# Nanobody mutations against enterobactin synthase component D

Target, enterobactin synthase component D from Enterobacterales: MFVFTKKLPDGKFMRSHKTGHLIRQPSIGVCEVAFQTSNYRDELFTEHSIPFPEKLFAAVVKRRCEYLCGRLAAQTLLNERQIYAQVAQSAEGAPIWPEGWLGSISHTERCAIAVIAPQNKVYLLGIDIENFNPEALEEIAETIVQESERKRLRESEIDYNTALHIAFSAKESLYKALYPQVRKVFGFDSAIITDINTRNQTFCIQLTYALTPALAAGFQRTGYYQLDTDKVITVIY

Starting nanobody binder, numbered sequentially along the chain: DVQLVESGGGLVQPGGSLRLSCAASESLDSDDKMAWYRQGPGEQRELVAVILEFGRTSYADSVKGRFTISRDNAKNMVYLLMSNLRPEDTAVYYCNRFGKKPWGQGTQVTVSS

Folding the sequences together gives this model.
Amino acid sequence: MFVFTKKLPDGKFMRSHKTGHLIRQPSIGVCEVAFQTSNYRDELFTEHSIPFPEKLFAAVVKRRCEYLCGRLAAQTLLNERQIYAQVAQSAEGAPIWPEGWLGSISHTERCAIAVIAPQNKVYLLGIDIENFNPEALEEIAETIVQESERKRLRESEIDYNTALHIAFSAKESLYKALYPQVRKVFGFDSAIITDINTRNQTFCIQLTYALTPALAAGFQRTGYYQLDTDKVITVIY
Amino acid sequence: DVQLVESGGGLVQPGGSLRLSCAASESLDSDDKMAWYRQGPGEQRELVAVILEFGRTSYADSVKGRFTISRDNAKNMVYLLMSNLRPEDTAVYYCNRFGKKPWGQGTQVTVSS
């Protein structure tokens, strides 16, 4: 799904720092930061020129670390394009991108990933990274996927639990991609996975009801997934 | 290990309201996935509500429009505001990270006249 073309300096905290782009849409830049929370220091904000927001002053170290690495991944991509504006955060926690740009950030406890694209080349953009957790995902499957959708996932060529993880992550990516336009919370019942294709690692996702006049029922996107040993990554653009 | 401590349960009349609280020993992030579950007498534990990135929420059909999940990430707190309570809402309520073990002790909610 990605090609990483540049490795940046690493260290005790930042175990890996690399940039590249999506193979199928090279105008979408990607940055991945692997990090070690036990080596975090507050000074890393200043060292990387990332503002330390006041709401994080009382946050635990894990929260500060994840915020830092997500913003570092985004800043790296913006700086490569000579854009030095900061990625702000809305009251709801969503990133606010510089004018003319789309972006999305996701992380686990060990990895942060960001994507950006110019608005004149990409209409919407969302990324999600999820650790495999079969028991947990099965417990909430009924709130994630509709009954007919679950049946389709069970009948697919891919293992059901793997398909369920792709479906969950795909719906998270869609939410991130559409939220800037929708500007209100919408649930998992707003979309269904209509297809998962294992030959080209794609999925099709479709709205079941209108979210805005421009995002009507039947609106659909093809997204892309990547399966690693212990995680799934999805992207929608 | 993340420790999750539920509180705020109690005895309430039908139609009443309660706010449950869940304190986490580790950070809550806008990207952390948190859920409320409940278990009635002799029943299996069932999902009540989830809260995900950017305040995204989802609810079991039995509680839609009556319950609201929220969080305060700076305080490491997750809440469940329960309104218009019914006798069938009587259960032990548990807060958990998305499928993580172990479960807390829960907080008892009893809806009875």
């Amino acid at each position: 799904m990605f090609v990483f073309t540049k490795k940046l300096p690493d260290g005790k905290f930042m175990r890996s720092h690399k940039t590249g782009h999506l193979i199928r849409q090279p105008s979408i830049g990607v940055c991945e930061v692997a990090f070690q929370t036990s080596n975090y220091r507050d000074e890393l904000f200043t060292e990387h020129s990332i503002p330390f927001p006041e709401k994080l002053f009382a946050a635990v170290v894990k929260r500060r670390c994840e915020y830092l690495c997500g913003r570092l991944a985004a800043q790296t991509l913006l700086n490569e394009r000579q854009i030095y504006a900061q990625v702000a955060q809305s009251a709801e926690g969503a990133p606010i991108w510089p004018e003319g740009w789309l972006g999305s950030i996701s992380h686990t406890e060990r990895c942060a990933i960001a994507v950006i694209a110019p608005q004149n080349k990409v209409y919407l953009l969302g990324i999600d990274i999820e650790n495999f957790n079969p028991e947990a995902l099965e417990e909430i499957a009924e709130t994630i996927v509709q009954e007919s959708e679950r049946k389709r996932l069970r009948e697919s060529e891919i293992d059901y639990n793997t398909a369920l993880h792709i479906a969950f992550s795909a719906k998270e990516s869609l939410y991130k991609a559409l939220y800037p336009q929708v500007r209100k919370v919408f649930g998992f019942d707003s979309a269904i996975i209509t297809d998962i294709n294992t030959r080209n690692q794609t999925f099709c996702i479709q709205l079941t009801y209108a979210l805005t006049p421009a995002l009507a029922a039947g609106f659909q996107r093809t997204g892309y997934y990547q399966l690693d040993t212990d995680k799934v990554i999805t992207v929608i653009y | 290990d993340v420790q999750l401590v539920e509180s705020g349960g109690g005895l309430v009349q039908p139609g009443g309201s309660l706010r449950l609280s869940c304190a986490a020993s580790e950070s809550l992030d806008s990207d952390d996935k948190m859920a409320w579950y409940r278990q009635g007498p002799g029943e299996q534990r069932e999902l009540v509500a989830v809260i995900l990135e950017f305040g995204r929420t989802s609810y079991a059909d039995s509680v839609k429009g009556r319950f609201t999940i929220s969080r305060d990430n700076a305080k490491n707190m997750v809440y469940l505001l329960m309104s218009n309570l019914r006798p069938e809402d009587t259960a032990v309520y548990y807060c958990n990270r998305f499928g993580k073990k172990p479960w807390g002790q829960g907080t008892q909610v009893t809806v009875s006249s």

All structures and effects here are computed, not measured, with each effect judged by comparing predicted interfaces.

## Trial 1: glutamate in place of Asp31, serine in place of Asp32

Q: Is binding predicted to be lost with these CDR1 mutations?

A: No, it is preserved, and the starting design remains the parent sequence. Glu31 touches and hydrogen-bonds to target His107 just as aspartate does. Ser32 gives up the salt bridge to target Lys62, which therefore seems dispensable.

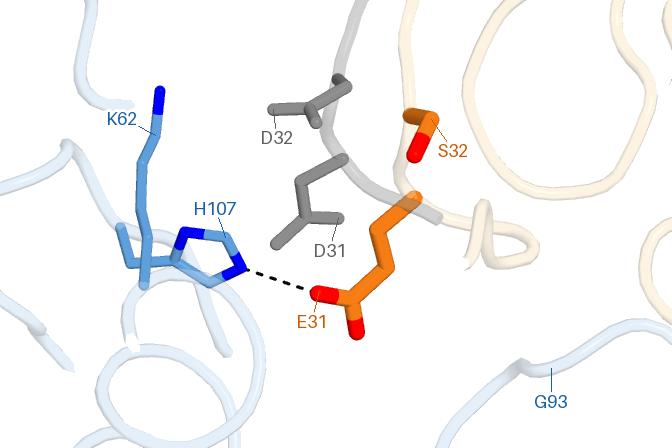
Glutamate in place of Asp31 and serine in place of Asp32 near target Lys62, Gly93 and His107, with old side chains gray, new ones orange and target residues blue. Throughout, dashed lines are the polar contacts of just the one model drawn; some don't hold up in repeat predictions, and the text doesn't count them.

## Trial 2: leucine in place of Ser58

Q: How would you characterise this CDR2 mutation's impact on the modelled bound state?

A: It is destabilised, so the parent sequence stays. Serine only grazes the target, whereas leucine rests against its Gly187 and Phe188. However, binder Arg56 loses hydrogen bonds to the backbone of target Lys171 and Gly187, suggesting that the hydrophobic bulk disturbs nearby polar contacts.

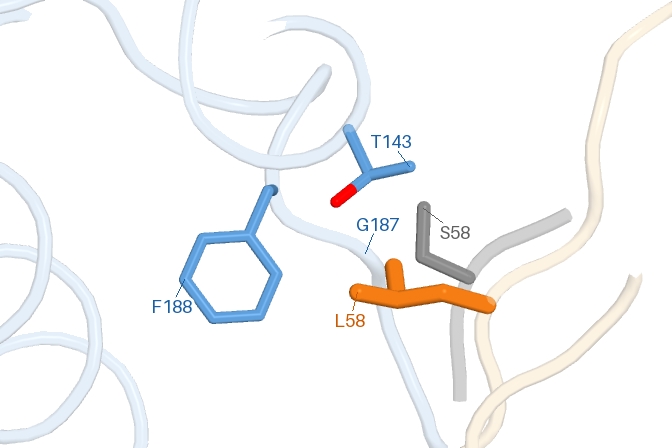
Leucine in place of Ser58, with target Thr143, Gly187 and Phe188.

## Trial 3: serine in place of Asp32, leucine in place of Gly55

Q: Is this variant predicted to be affinity-enhancing, affinity-reducing or neutral?

A: Neutral, and it is set aside. The salt bridge to target Lys62 again proves expendable. In CDR2, Leu55 merely brushes target Glu92 and Val185, as glycine does.

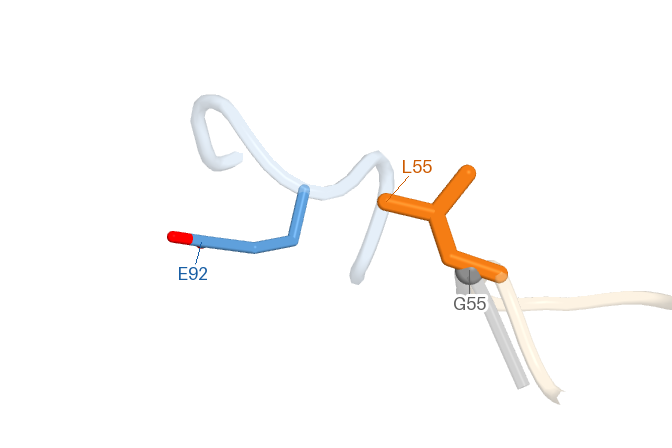
Leucine in place of Gly55, with target Glu92.

## Trial 4: methionine in place of Leu52, tyrosine in place of Phe54

Q: Does predicted binding fall with these CDR2 mutations?

A: No, it holds level, and the parent sequence stays. Met52 retains leucine's contact with target Phe188 and adds Phe168. Tyr54 keeps phenylalanine's target partners, Gly93, Ala94, Pro95, Tyr175 and Lys176, and adds Tyr179. The extra packing brings no net benefit.

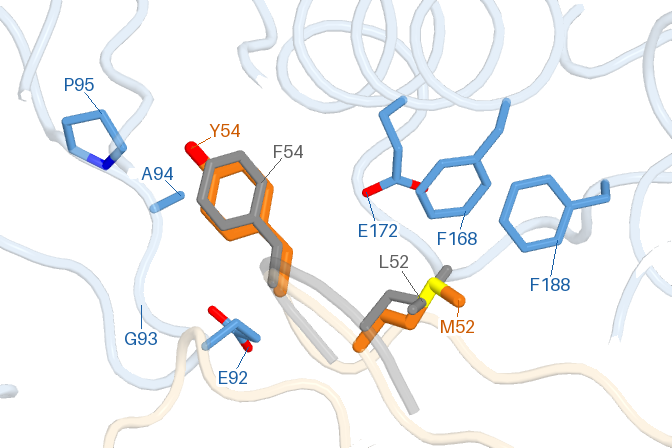
Methionine in place of Leu52 and tyrosine in place of Phe54, with target residues including Ala94, Pro95, Phe168 and Phe188.

## Trial 5: arginine in place of Lys101

Q: What does this CDR3 mutation do to the computed bound state?

A: It is essentially unaltered, and the lysine stays. The salt bridge moves from target Glu135 to Glu139, apparently an even trade.

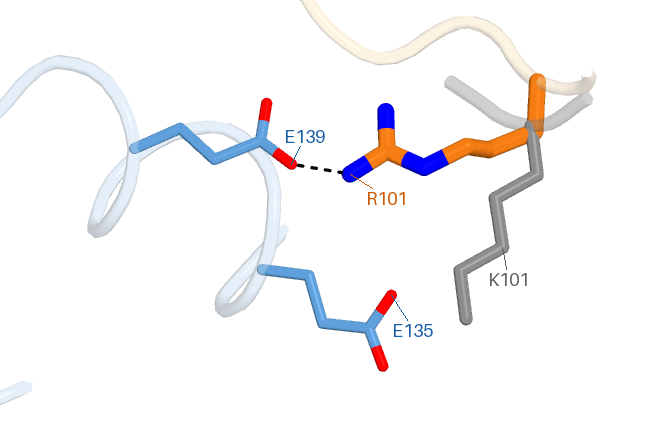
Arginine in place of Lys101, with target Glu135 and Glu139.

## Trial 6: valine in place of Thr57

Q: Would you class this CDR2 variant's predicted affinity as enhanced, reduced or unchanged?

A: About unchanged, and the threonine stays. Both similarly shaped side chains only skim target Val185 and Gly187, so the hydroxyl probably contributes little.

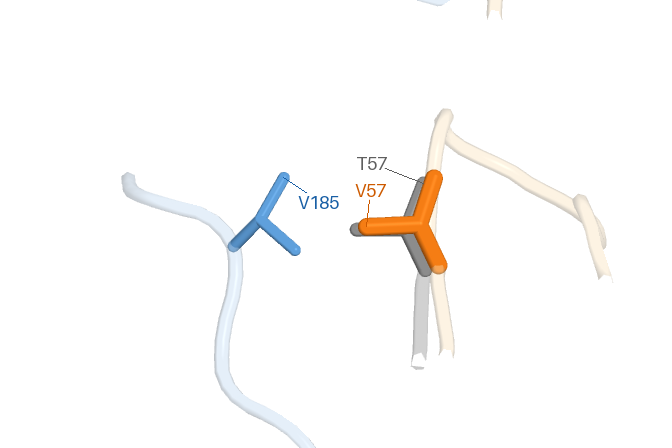
Valine in place of Thr57, with target Val185.

## Trial 7: arginine in place of Lys33

Q: Is binding expected to be lost with this CDR1 mutation?

A: No, it is preserved, and the parent sequence stands. Either long, positive side chain forms a salt bridge with target Glu130 and lies against Phe168.

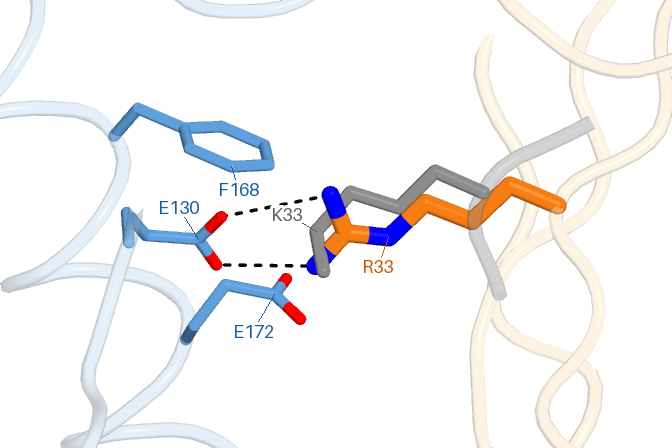
Arginine in place of Lys33, with target Glu130, Phe168 and Glu172.

## Trial 8: leucine in place of Phe54

Q: How does the modelled bound state respond to this CDR2 mutation?

A: It is stabilised, and this becomes the parent sequence. Leucine keeps target Ala94 and Tyr175, gives up Gly93, Pro95 and Lys176, and reaches Tyr179. A backbone hydrogen bond to Tyr175 also appears, so a better-seated loop may explain the gain.

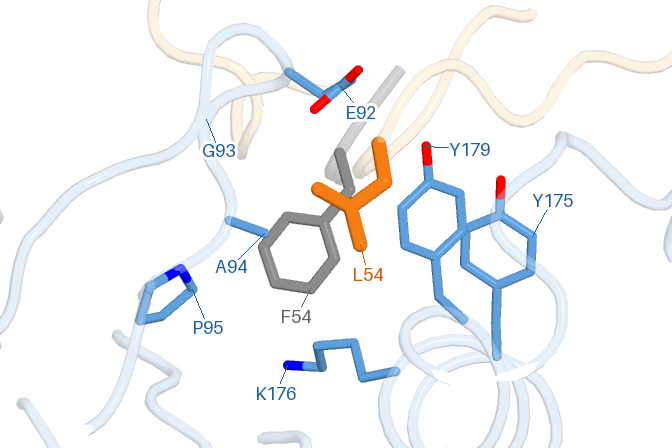
Leucine in place of Phe54, with target residues including Ala94, Tyr175 and Tyr179.

## Trial 9: tyrosine in place of Leu54, glutamine in place of Arg56, leucine in place of Gly99

Q: Do these CDR2 and CDR3 mutations enhance, reduce or leave predicted affinity unchanged?

A: They enhance it, and all three enter the parent sequence. Tyr54 recovers target Gly93, Pro95 and Lys176 while keeping leucine's contacts. Gln56 replaces arginine's salt bridge to target Glu172 with a hydrogen bond and stays against Tyr175. Leu99 adds hydrophobic packing that glycine cannot supply, on target Ala136, Leu137 and Ile140.

Elsewhere, binder Ser58 gains a hydrogen bond to the target's Phe188 backbone, and binder Lys64 pairs with target Asp189. No single mutation can be credited.

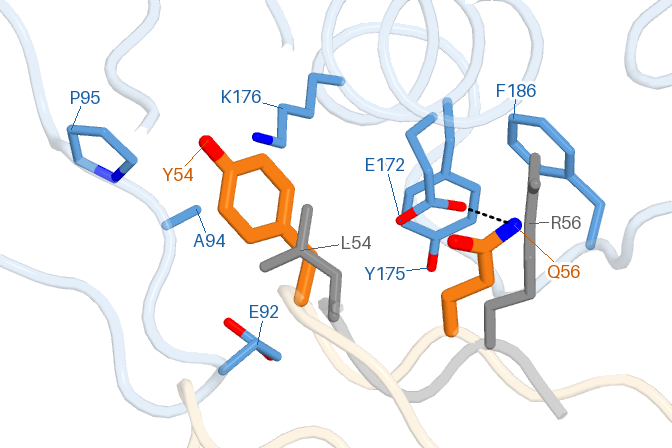
Tyrosine in place of Leu54 and glutamine in place of Arg56, with target residues including Pro95, Glu172, Tyr175 and Lys176.

## Trial 10: valine in place of Ser30, threonine in place of Ser58, lysine in place of Leu99

Q: Is predicted binding lost with these mutations across all three CDRs?

A: Yes, it declines sharply, and none is kept. The binder shifts position, leaving Val30 and Lys99 without stable contacts. Thr58 hydrogen-bonds to the backbone of target Thr143 instead of Phe188, and binder Gln56 loses its bonds to target Glu172 and Tyr175. Lysine's charge plausibly suits leucine's hydrophobic patch poorly, though its effect is not isolated.

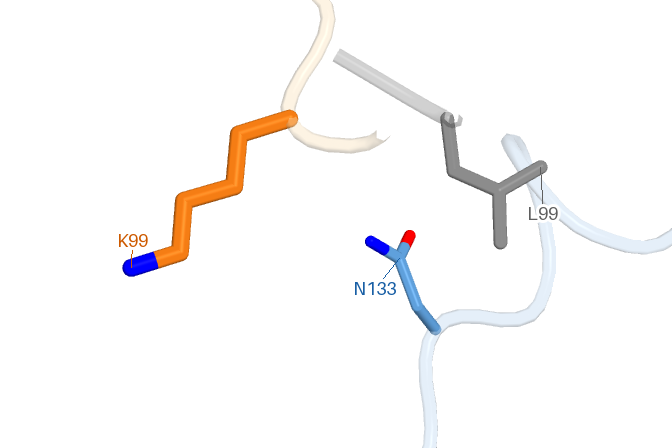
Lysine in place of Leu99 near target Asn133, with the old binder overlaid on the new pose.

## Trial 11: glycine in place of Tyr54, isoleucine in place of Ser58

Q: How would you describe the computed bound state after these CDR2 mutations?

A: It is strongly destabilised, so the parent sequence stays. Gly54 keeps the backbone hydrogen bond to target Tyr175 but loses all the ring's packing. Ile58 touches target Thr143 and Phe188 without serine's hydrogen bond. Binder Glu53 also loses its salt bridge to target Lys176, and binder Gln56 its hydrogen bonds. Either mutation could be responsible.

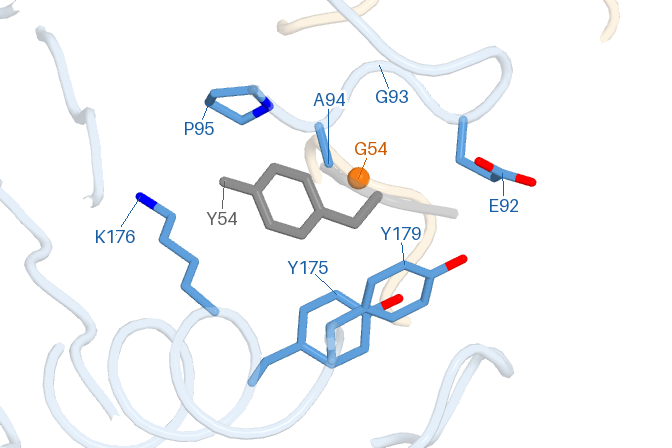
Glycine in place of Tyr54, with target residues including Ala94, Pro95, Tyr175 and Tyr179.

## Trial 12: leucine in place of Gly55

Q: Is this CDR2 variant modelled as affinity-enhancing, affinity-reducing or neutral?

A: Neutral, and the glycine stays. Leucine turns a glancing contact with target Glu92 into packing, but a charged partner probably offers it little. Binder Gln56 also loses its backbone bond to target Tyr175.

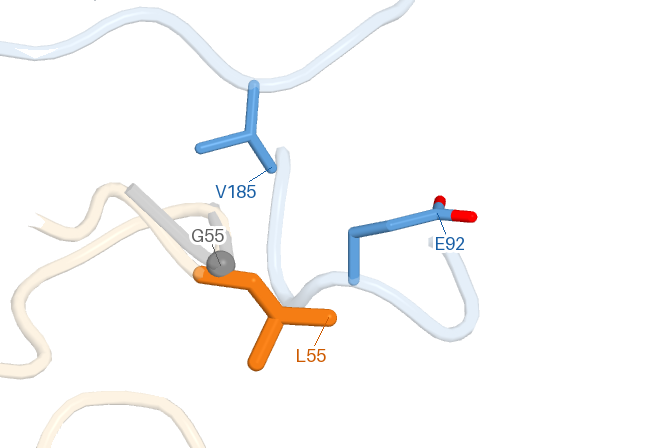
Leucine in place of Gly55, with target Glu92 and Val185.

## Trial 13: threonine in place of Ser27

Q: Is binding predicted to suffer with this CDR1 mutation?

A: No, it is preserved, and the serine stays. Both residues sit against target Ala58, and the extra methyl group finds no new partner.

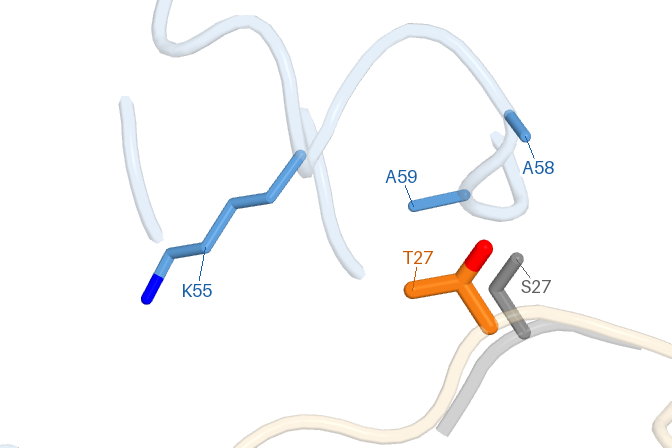
Threonine in place of Ser27, with target Lys55, Ala58 and Ala59.

## Trial 14: asparagine in place of Ser30, arginine in place of Gly55, methionine in place of Gln56

Q: What is the impact of these CDR1 and CDR2 mutations on the predicted bound state?

A: It is essentially unaltered, so none is adopted. Asn30 gains hydrogen bonds to the backbone of target Ala91 and Glu92, while Arg55 hardly engages. Met56 exchanges glutamine's hydrogen bonds for added packing on target Gly187 and Phe188. Gains and losses may cancel.

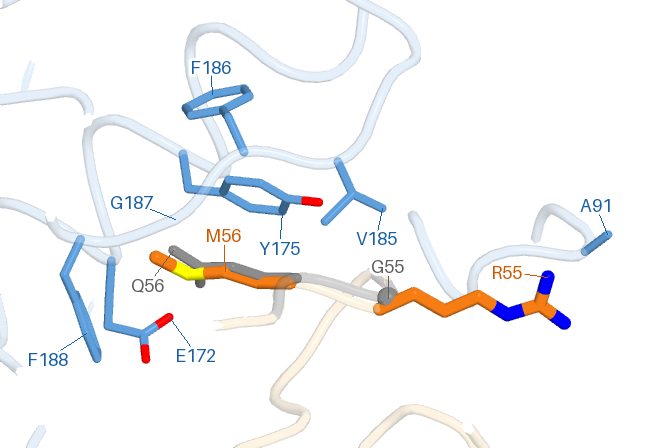
Arginine in place of Gly55 and methionine in place of Gln56, with target residues including Glu172, Tyr175, Gly187 and Phe188.

## Trial 15: isoleucine in place of Ser30, asparagine in place of Ser58

Q: Classify this variant's predicted effect as affinity-enhancing, affinity-reducing or neutral.

A: Affinity-enhancing, and both mutations are kept. In CDR1, Ile30 settles against target Glu92 and Gly93, which serine only grazes. In CDR2, Asn58 retains the hydrogen bond to the target's Phe188 backbone and adds packing on Gly187. Either may account for the gain, which comes although binder Leu99 loses contact with target Leu137 and Ile140.

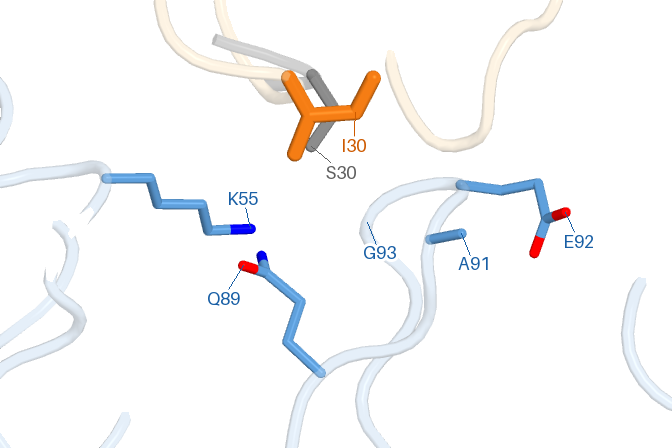
Isoleucine in place of Ser30, with target residues including Ala91, Glu92 and Gly93.

## The resulting design

The best design overall: DVQLVESGGGLVQPGGSLRLSCAASESLDIDDKMAWYRQGPGEQRELVAVILEYGQTNYADSVKGRFTISRDNAKNMVYLLMSNLRPEDTAVYYCNRFLKKPWGQGTQVTVSS

It carries Ile30, Tyr54, Gln56, Asn58 and Leu99. Its interface is confidently modelled, and its predicted binding is far better than the starting design's.

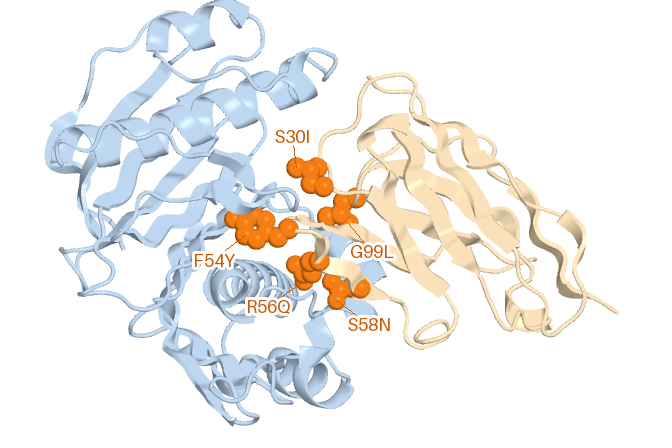
The final complex, with the target pale blue, the binder pale orange and changed side chains as orange spheres.

## What this target wants from a binder

The predictions favor a substantial leucine or tyrosine at binder position 54, against target Ala94, Tyr175 and Tyr179. Beside it, binder Glu53 pairs with target Lys176, and Gln56 reaches target Glu172 and Tyr175, though position 56 need not be charged. Position 58 appears to want serine or asparagine, able to hydrogen-bond to the target's Phe188 backbone.

Hydrophobic binder residues supply further packing: Ile30 on target Glu92 and Gly93, Leu47 and Phe98 on target Ile140, Leu52 on target Phe188, and Leu99 on target Ala136. Lysine or arginine at binder position 33 suits target Glu130. Binder positions 27, 32, 55, 57 and 101 tolerate the mutations tried.

The predictions disfavor leucine at binder position 58. Threonine or isoleucine there, glycine at 54, valine at 30 and lysine at 99 also warrant caution, though each appears only alongside other mutations.